# Side-chain changes in a minibinder for a bacterial Hsp90 ATPase activator family protein

The starting design was a 64-residue minibinder with three helices, and it could not be placed reliably on its target, a bacterial protein of the Activator of Hsp90 ATPase 1 family. Every structure and outcome described here was computed rather than measured.

Target sequence: MTDKFNAAARKGRVIIEGDHATIIFERLLHHAPELVWNAITNPEELKEWLMCSSAKIDGRTGGSVDMVSGPAQFHATGKILTWDPPRVYEHEWKVAAVPHMPNGEEAIFRYELAPQGEDTLLTVTYRRLTAQTARGFAPGTHVLLDRLEAQLDDAPLPGWMPRFEELIALYPAWSN

Starting design: MSLGYEKLSPERKKELKDLLKKYKEYLIEKEGLKDDVDVADIFYAAGFTAEEMIEFLKNFFKKQ

Predicted complex (target, then binder):
């Protein structure tokens, strides 16, 4: 736990309410909001940290997203609810039922970029996830945000599997 | 993309099932996991393919 990604300090919050959940991460990034905005909206950037093999983003409120991303390559589609560069990017994240997500998802993903001097406070909020998906997405999103920071820092990105193994104990959502 | 479970040979499918059962038993004993939790679904939701799950679990038990 002596690497630049002190896991405990970077842990997200998981709020479970019945069958649904919200995951919230806050990360102070030592980069300007415009650079962070590019990293979270540009398909070439998303290819690396988000493991996004395909991204079509019609960047406007009322536009659309169509992306295949993450280690499981979920195919998500949805409407962009807020496009306010470089401050707010919010979109639906709808996945039809597939074997590894048998009930699908109809979630909302929100990214807020608040300038703090020369830095950016990034708040990531994934809401309306099913509770079962949130139990896996909490540590998984932690890994992906660590990869985003490394990419912004022009540093080697942590491997998804090894980093997940290091982090999983911080998220005891499957224990009492 | 599918997580690749259906592309596994019958032998690999059995291996994964055995590893998941062993891991669930470990979590129940060592971490207090409730028996009604489907551990495979949590891994799938976290984005593991079937092959990645096998490799993760094999490494986990090698370290024990």

Each trial altered the running best, initially the starting design, and was compared with it. Changed residues always belong to the binder.

## Trial 1

M1A shortened the first residue, D38E lengthened a loop side chain, and E52P put proline in helix 3. None of the original residues had defined contacts. The design ranked about the same and was set aside. A1 grazed target I168, while E38 and P52 found no lasting partner.

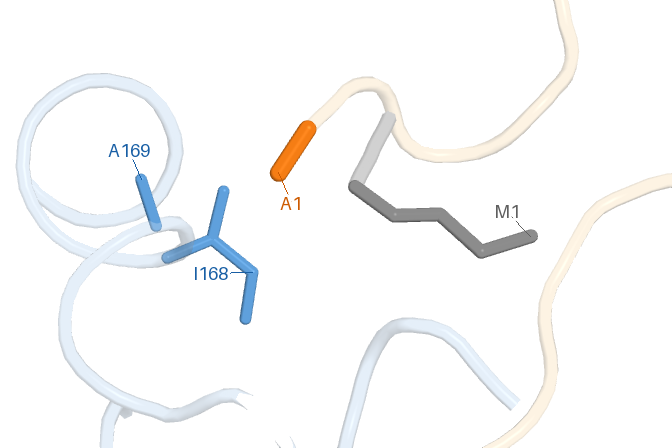
M1A near target I168 and A169, with the old binder overlaid on the new pose (old side chain gray, new orange, target residues blue). Throughout, dashed lines are the polar contacts of just the one model drawn; the description keeps to bonds found in a majority of the models.

## Trial 2

V39L in helix 2, G47F in the following loop and F56Y in helix 3 each added bulk to the still unplaced binder. This variant ranked worse and was dropped. Its position remained uncertain, so no contact explained the decline.

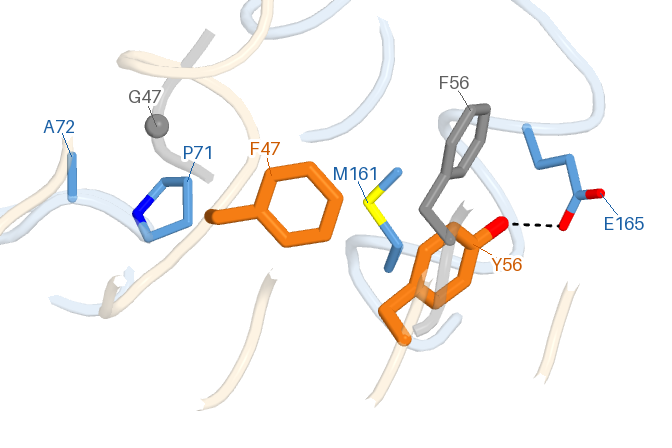
F56Y and G47F with target P71, A72, M161 and E165.

## Trial 3

F48L exchanged a loop aromatic for leucine, and E52M removed a charge from helix 3, both at positions without known partners. The ranking hardly moved, and the starting design stayed. The binder still had no dependable placement.

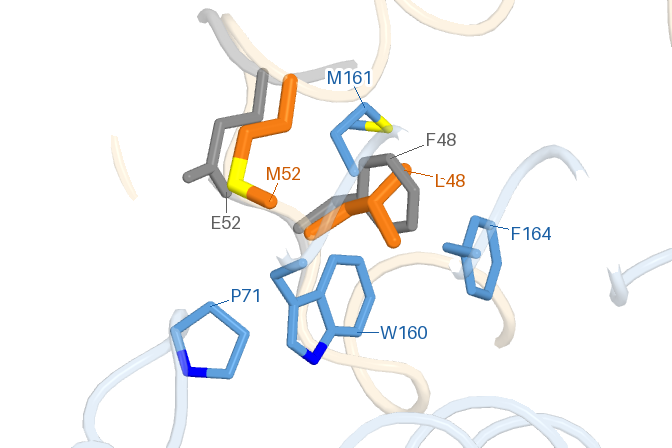
F48L and E52M with target P71, W160, M161 and F164.

## Trial 4

F48L and E52M were tried again with A45W, which put a large ring system in helix 2 where alanine had no defined contacts. Predicted affinity was far higher, and all three changes entered the running best.

W45 lay among target F74, W93, V95, G104, E105, T133 and F137. L48 and M52 both met target W160 and M161, with L48 also reaching F164 and M52 reaching P71. Since that pair had achieved little in trial 3, A45W made the difference on this background, probably by anchoring the binder in an aromatic-rich pocket.

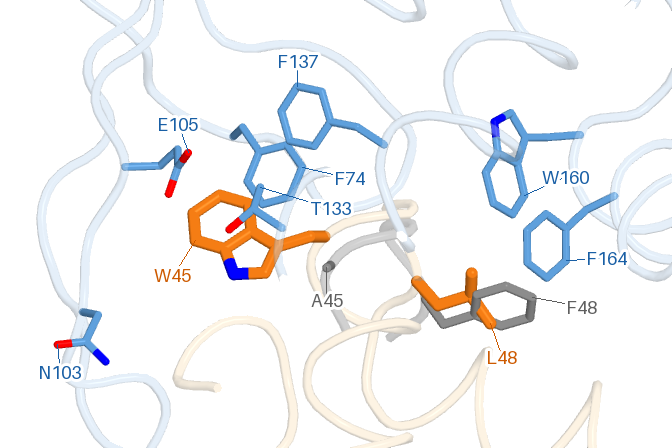
A45W and F48L with target F74, E105, T133, F137, W160 and F164.

## Trial 5

F43M replaced a helix 2 ring that rested against target F164 and W174. The modelled interaction got stronger, and the change was kept. M43 held no consistent contact in this model, but binder Y23 gained a hydrogen bond to target W174. The flexible methionine may have let that tryptophan settle more favorably.

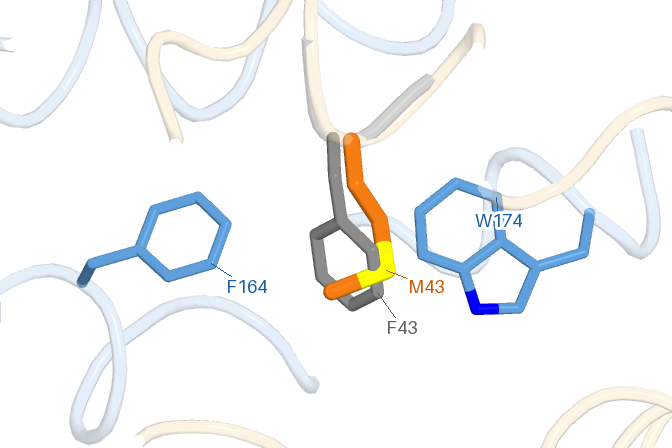
F43M with target F164 and W174.

## Trial 6

K22E reversed a charge in helix 1, and L57I altered side-chain branching in helix 3. Neither old residue engaged the target. The design ranked better and became the running best. The new residues also made no stable contact, and binder L48 lost target M161, so the contacts did not explain the gain.

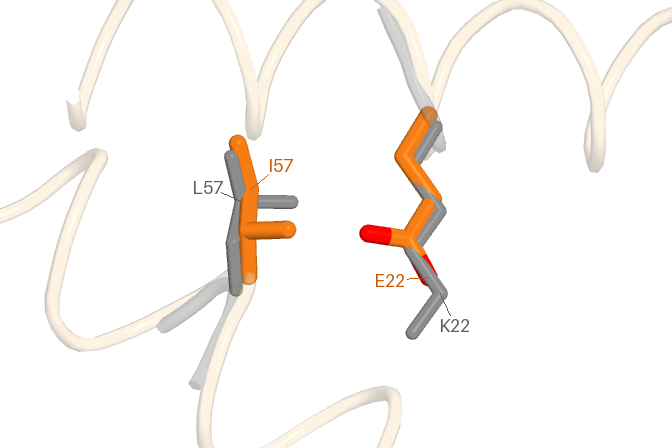
K22E and L57I, with no target residue close enough to draw.

## Trial 7

A40G removed a helix 2 methyl group that had no regular target partner. Predicted affinity was essentially unchanged, and alanine was retained. G40 likewise made no contact, and binder D41 lost its hydrogen bond to target Q132, suggesting that this bond mattered little.

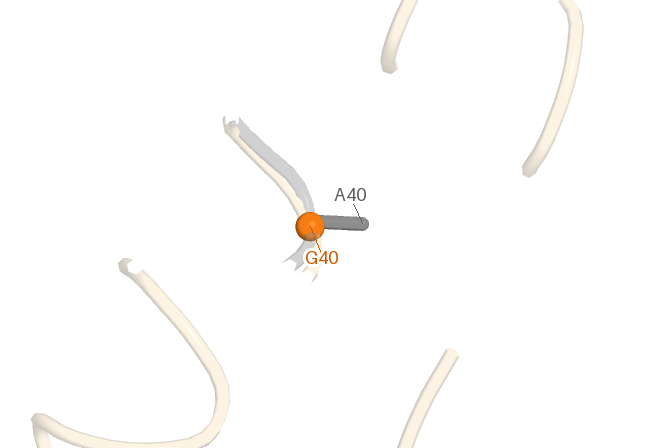
A40G, with no target residue within drawing range.

## Trial 8

W45F shrank the ring lodged among target F74, W93, V95, F137 and their neighbors. The modelled interaction became far weaker, and tryptophan stayed.

F45 kept target T133 and F137 but otherwise met H100, M101, Q132 and G136. Hydrogen bonds from binder E6 to target H100 and from binder Y23 to target W174 disappeared. Phenylalanine was apparently too small to fill the pocket as tryptophan had.

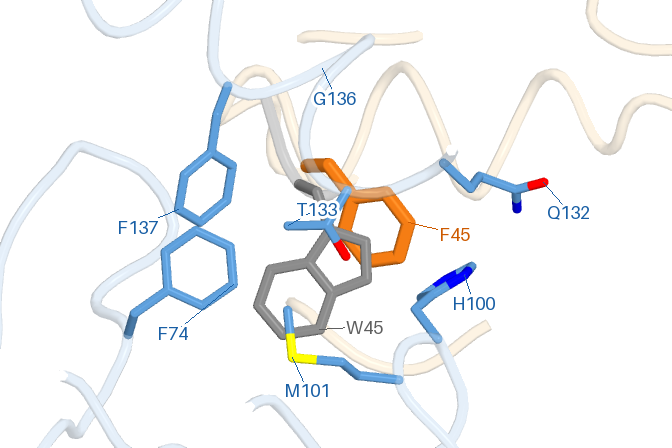
W45F with target F74, H100, M101, T133, G136 and F137.

## Trial 9

A40G was combined with F61L in helix 3, both at positions lacking steady target partners. The variant ranked level with the running best and was not adopted. Neither new residue engaged the target, and an added contact between binder L27 and target W174 brought no evident benefit.

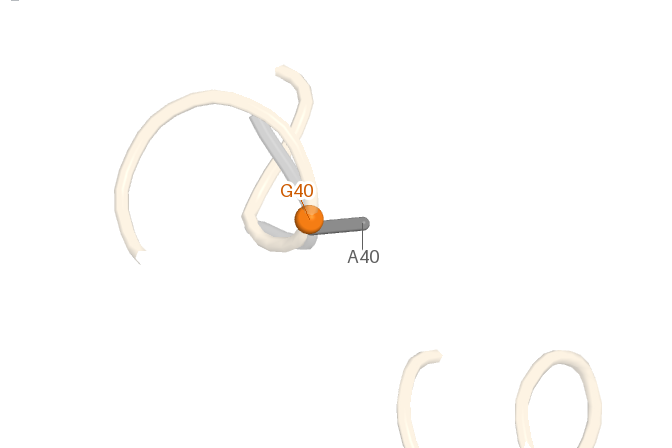
A40G, with no target residue near enough to show.

## Trial 10

Y23Q removed a helix 1 ring that lay against target W174 and hydrogen-bonded to it. L33V shortened a loop residue touching target A173, and E55S shortened a helix 3 residue that brushed target M161. Predicted affinity was lower, and the changes were discarded.

Q23 and S55 had no lasting contacts, while V33 met target W174 and S175. Binder E31 and D41 also lost their hydrogen bonds to target A173 and Q132. The lost polar contacts may have been responsible, but no single change could be blamed.

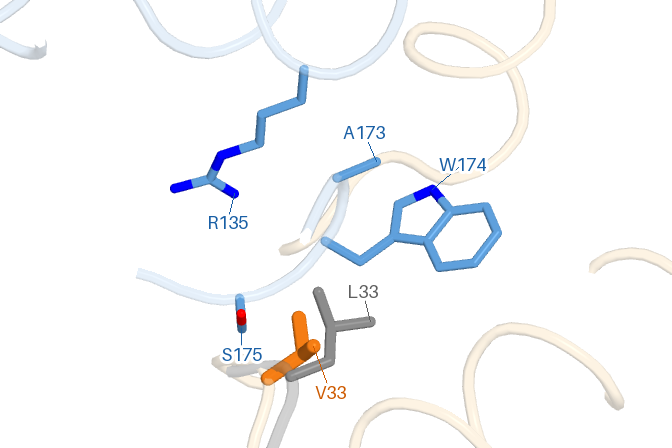
L33V with target R135, A173, W174 and S175.

## Trial 11

F61L was tested alone, replacing a helix 3 ring with no consistent target contact. It made no appreciable difference to the ranking and was not kept. L61 made no contact either, as expected for a position outside the interface.

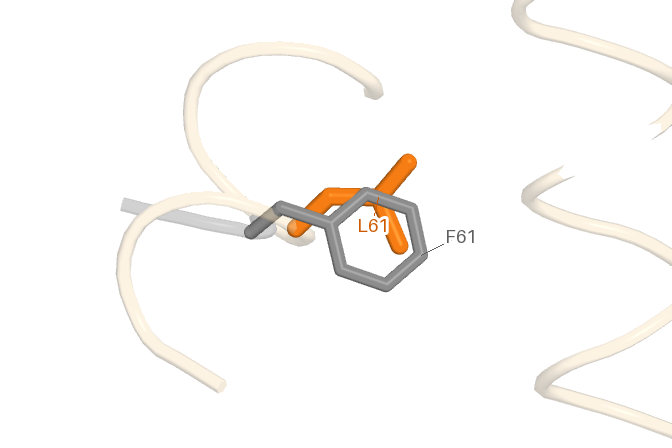
F61L, with no target residue close enough to draw.

## Trial 12

I42V trimmed a helix 2 residue touching target Q132, R135 and W174, and W45Y replaced the pocket tryptophan. G47L enlarged a glycine whose backbone hydrogen-bonded to that of target A72. The design ranked far worse and was rejected.

The binder shifted, bringing V42 to target M161, F164 and E165, and Y45 to target R135, F164 and I168. L47 took over target F74, T133 and F137. Losing the tryptophan plausibly permitted this rearrangement, although the changes were not separated.

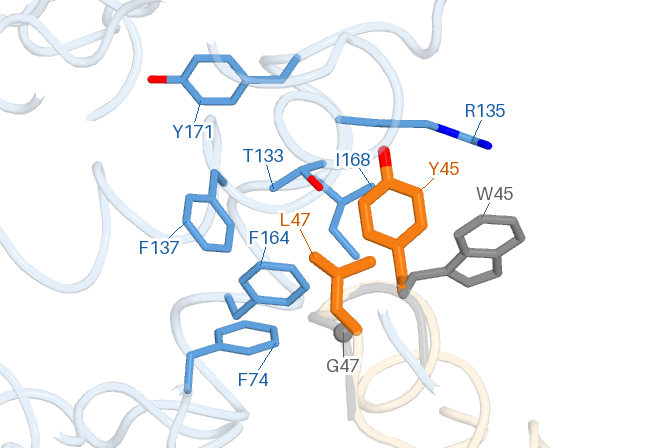
W45Y and G47L with target F74, T133, R135, F137, F164 and I168, the old binder overlaid on the new pose.

## Trial 13

M1Y altered a residue sharing a backbone hydrogen bond with target H100. M43W enlarged a methionine that touched target W174 in the running best, and W45A cut the pocket residue to a methyl group. Predicted affinity was much lower, and none was carried forward.

Y1 only skimmed target H100, W43 found no stable partner, and A45 retained just target T133 and F137. The vacated pocket was the likeliest cause, in keeping with trial 8.

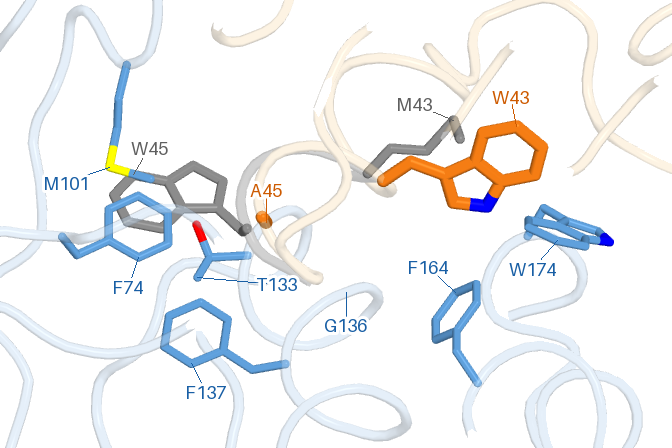
W45A and M43W with target F74, T133, F137, F164 and W174.

## Trial 14

E31M replaced a helix 1 glutamate that touched target P172 and hydrogen-bonded to the backbone of A173. W45F again reduced the pocket residue, and G47V branched the position beside target A72. The variant ranked far below the running best, which stood. It could no longer be placed with confidence. W45F had been costly alone, so the share of the other changes was unclear.

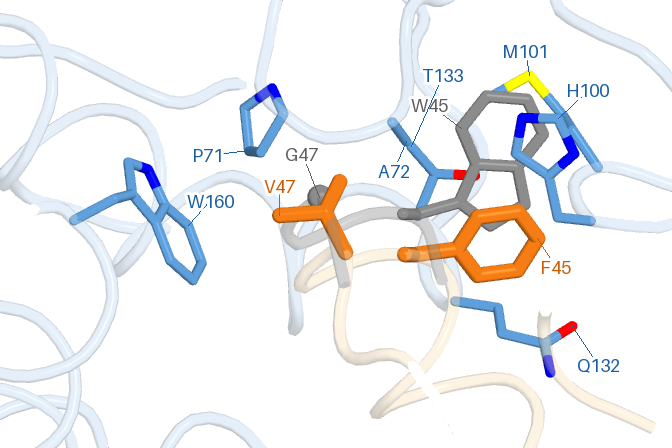
W45F and G47V with target P71, A72, H100, M101, T133 and W160.

## Trial 15

M53K introduced a charge at a helix 3 position that did not engage the target. The modelled interaction was about as strong as before, and methionine remained. K53 found no partner, although binder L27 again reached target W174.

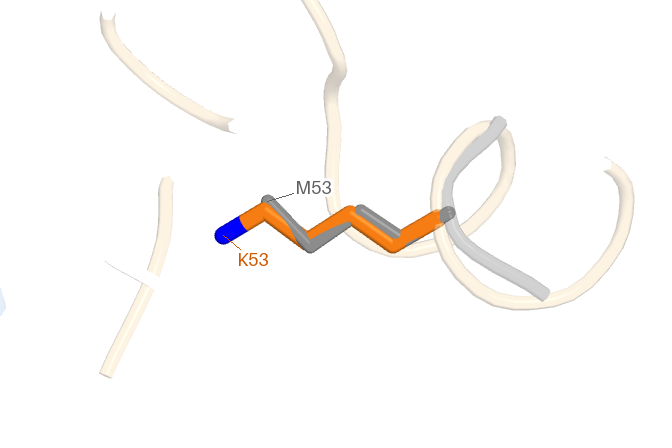
M53K, with no target residue within drawing range.

## Trial 16

A40G and M53K were combined, at two positions without steady contacts. Once more the ranking was similar, and the running best was unchanged. Neither new residue met the target, consistent with their separate trials.

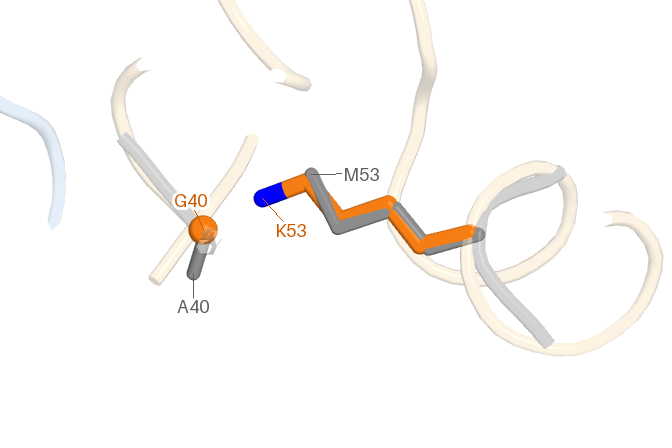
A40G and M53K, with no target residue near enough to show.

## Trial 17

A46L enlarged a helix 2 alanine that sat against target G136, F164 and W174. Predicted affinity was far lower, and alanine was kept. The binder lost its defined placement. Glycine lets a partner helix approach closely, so the space beside target G136 probably could not accommodate leucine.

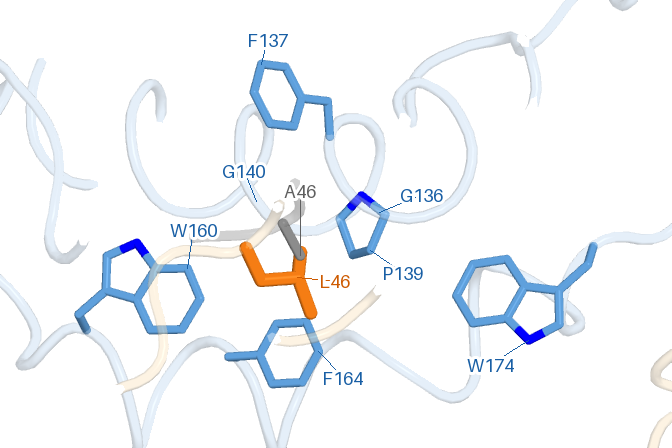
A46L with target G136, F137, G140, F164 and W174.

## Trial 18

I42V shortened the residue against target Q132, R135 and W174, and G47Y added a ring at the backbone link to target A72. M52E restored a charge where methionine touched target P71, W160 and M161. The design ranked far worse and was not retained.

V42 lost target Q132, and E52 kept only target M161. Y47 spread across target residues including F74, F137 and W160, while binder Y23 and E31 lost their hydrogen bonds. The tyrosine may have wedged the surfaces apart, or the glutamate may have suited its nonpolar surroundings poorly.

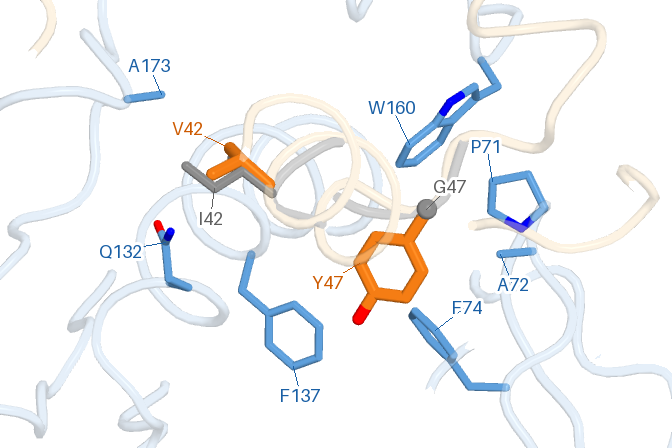
G47Y and I42V with target P71, A72, F74, Q132, F137 and W160.

## The best design and the preferences of the target

The best design overall came from trial 6 and carried K22E, F43M, A45W, F48L, E52M and L57I. It ranked far better than the start and had a confidently predicted interface.

Final design: MSLGYEKLSPERKKELKDLLKEYKEYLIEKEGLKDDVDVADIMYWAGLTAEMMIEFIKNFFKKQ

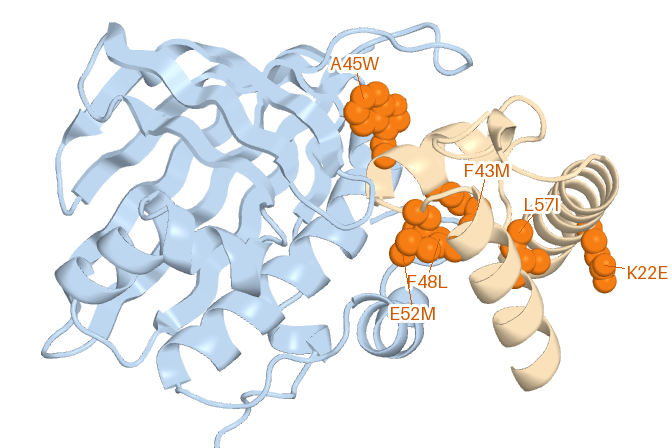
The final complex, with the target pale blue, the binder pale orange and side chains that differ from the start as orange spheres.

The predictions favored, above all, tryptophan at binder position 45, in the pocket formed by target F74, W93, V95 and F137. Alanine suited position 46, against target G136. Glycine at 47 preserved a backbone bond to target A72, and every variant replacing it ranked worse, though always alongside other changes.

Around this core, the models favored nonpolar side chains at binder positions 48, 52 and 56, covering target W160, M161 and F164, and methionine over phenylalanine at 43. Binder Y23, E31 and I42 held the region around target A173 and W174, while binder E6 and N59 hydrogen-bonded to target H100 and E165, although their individual contributions were not isolated. The changes tried at 40, 53 and 61 mattered little. The predictions argued most strongly against a smaller residue at 45 or added bulk at 46 and, less certainly, against bulk at 47.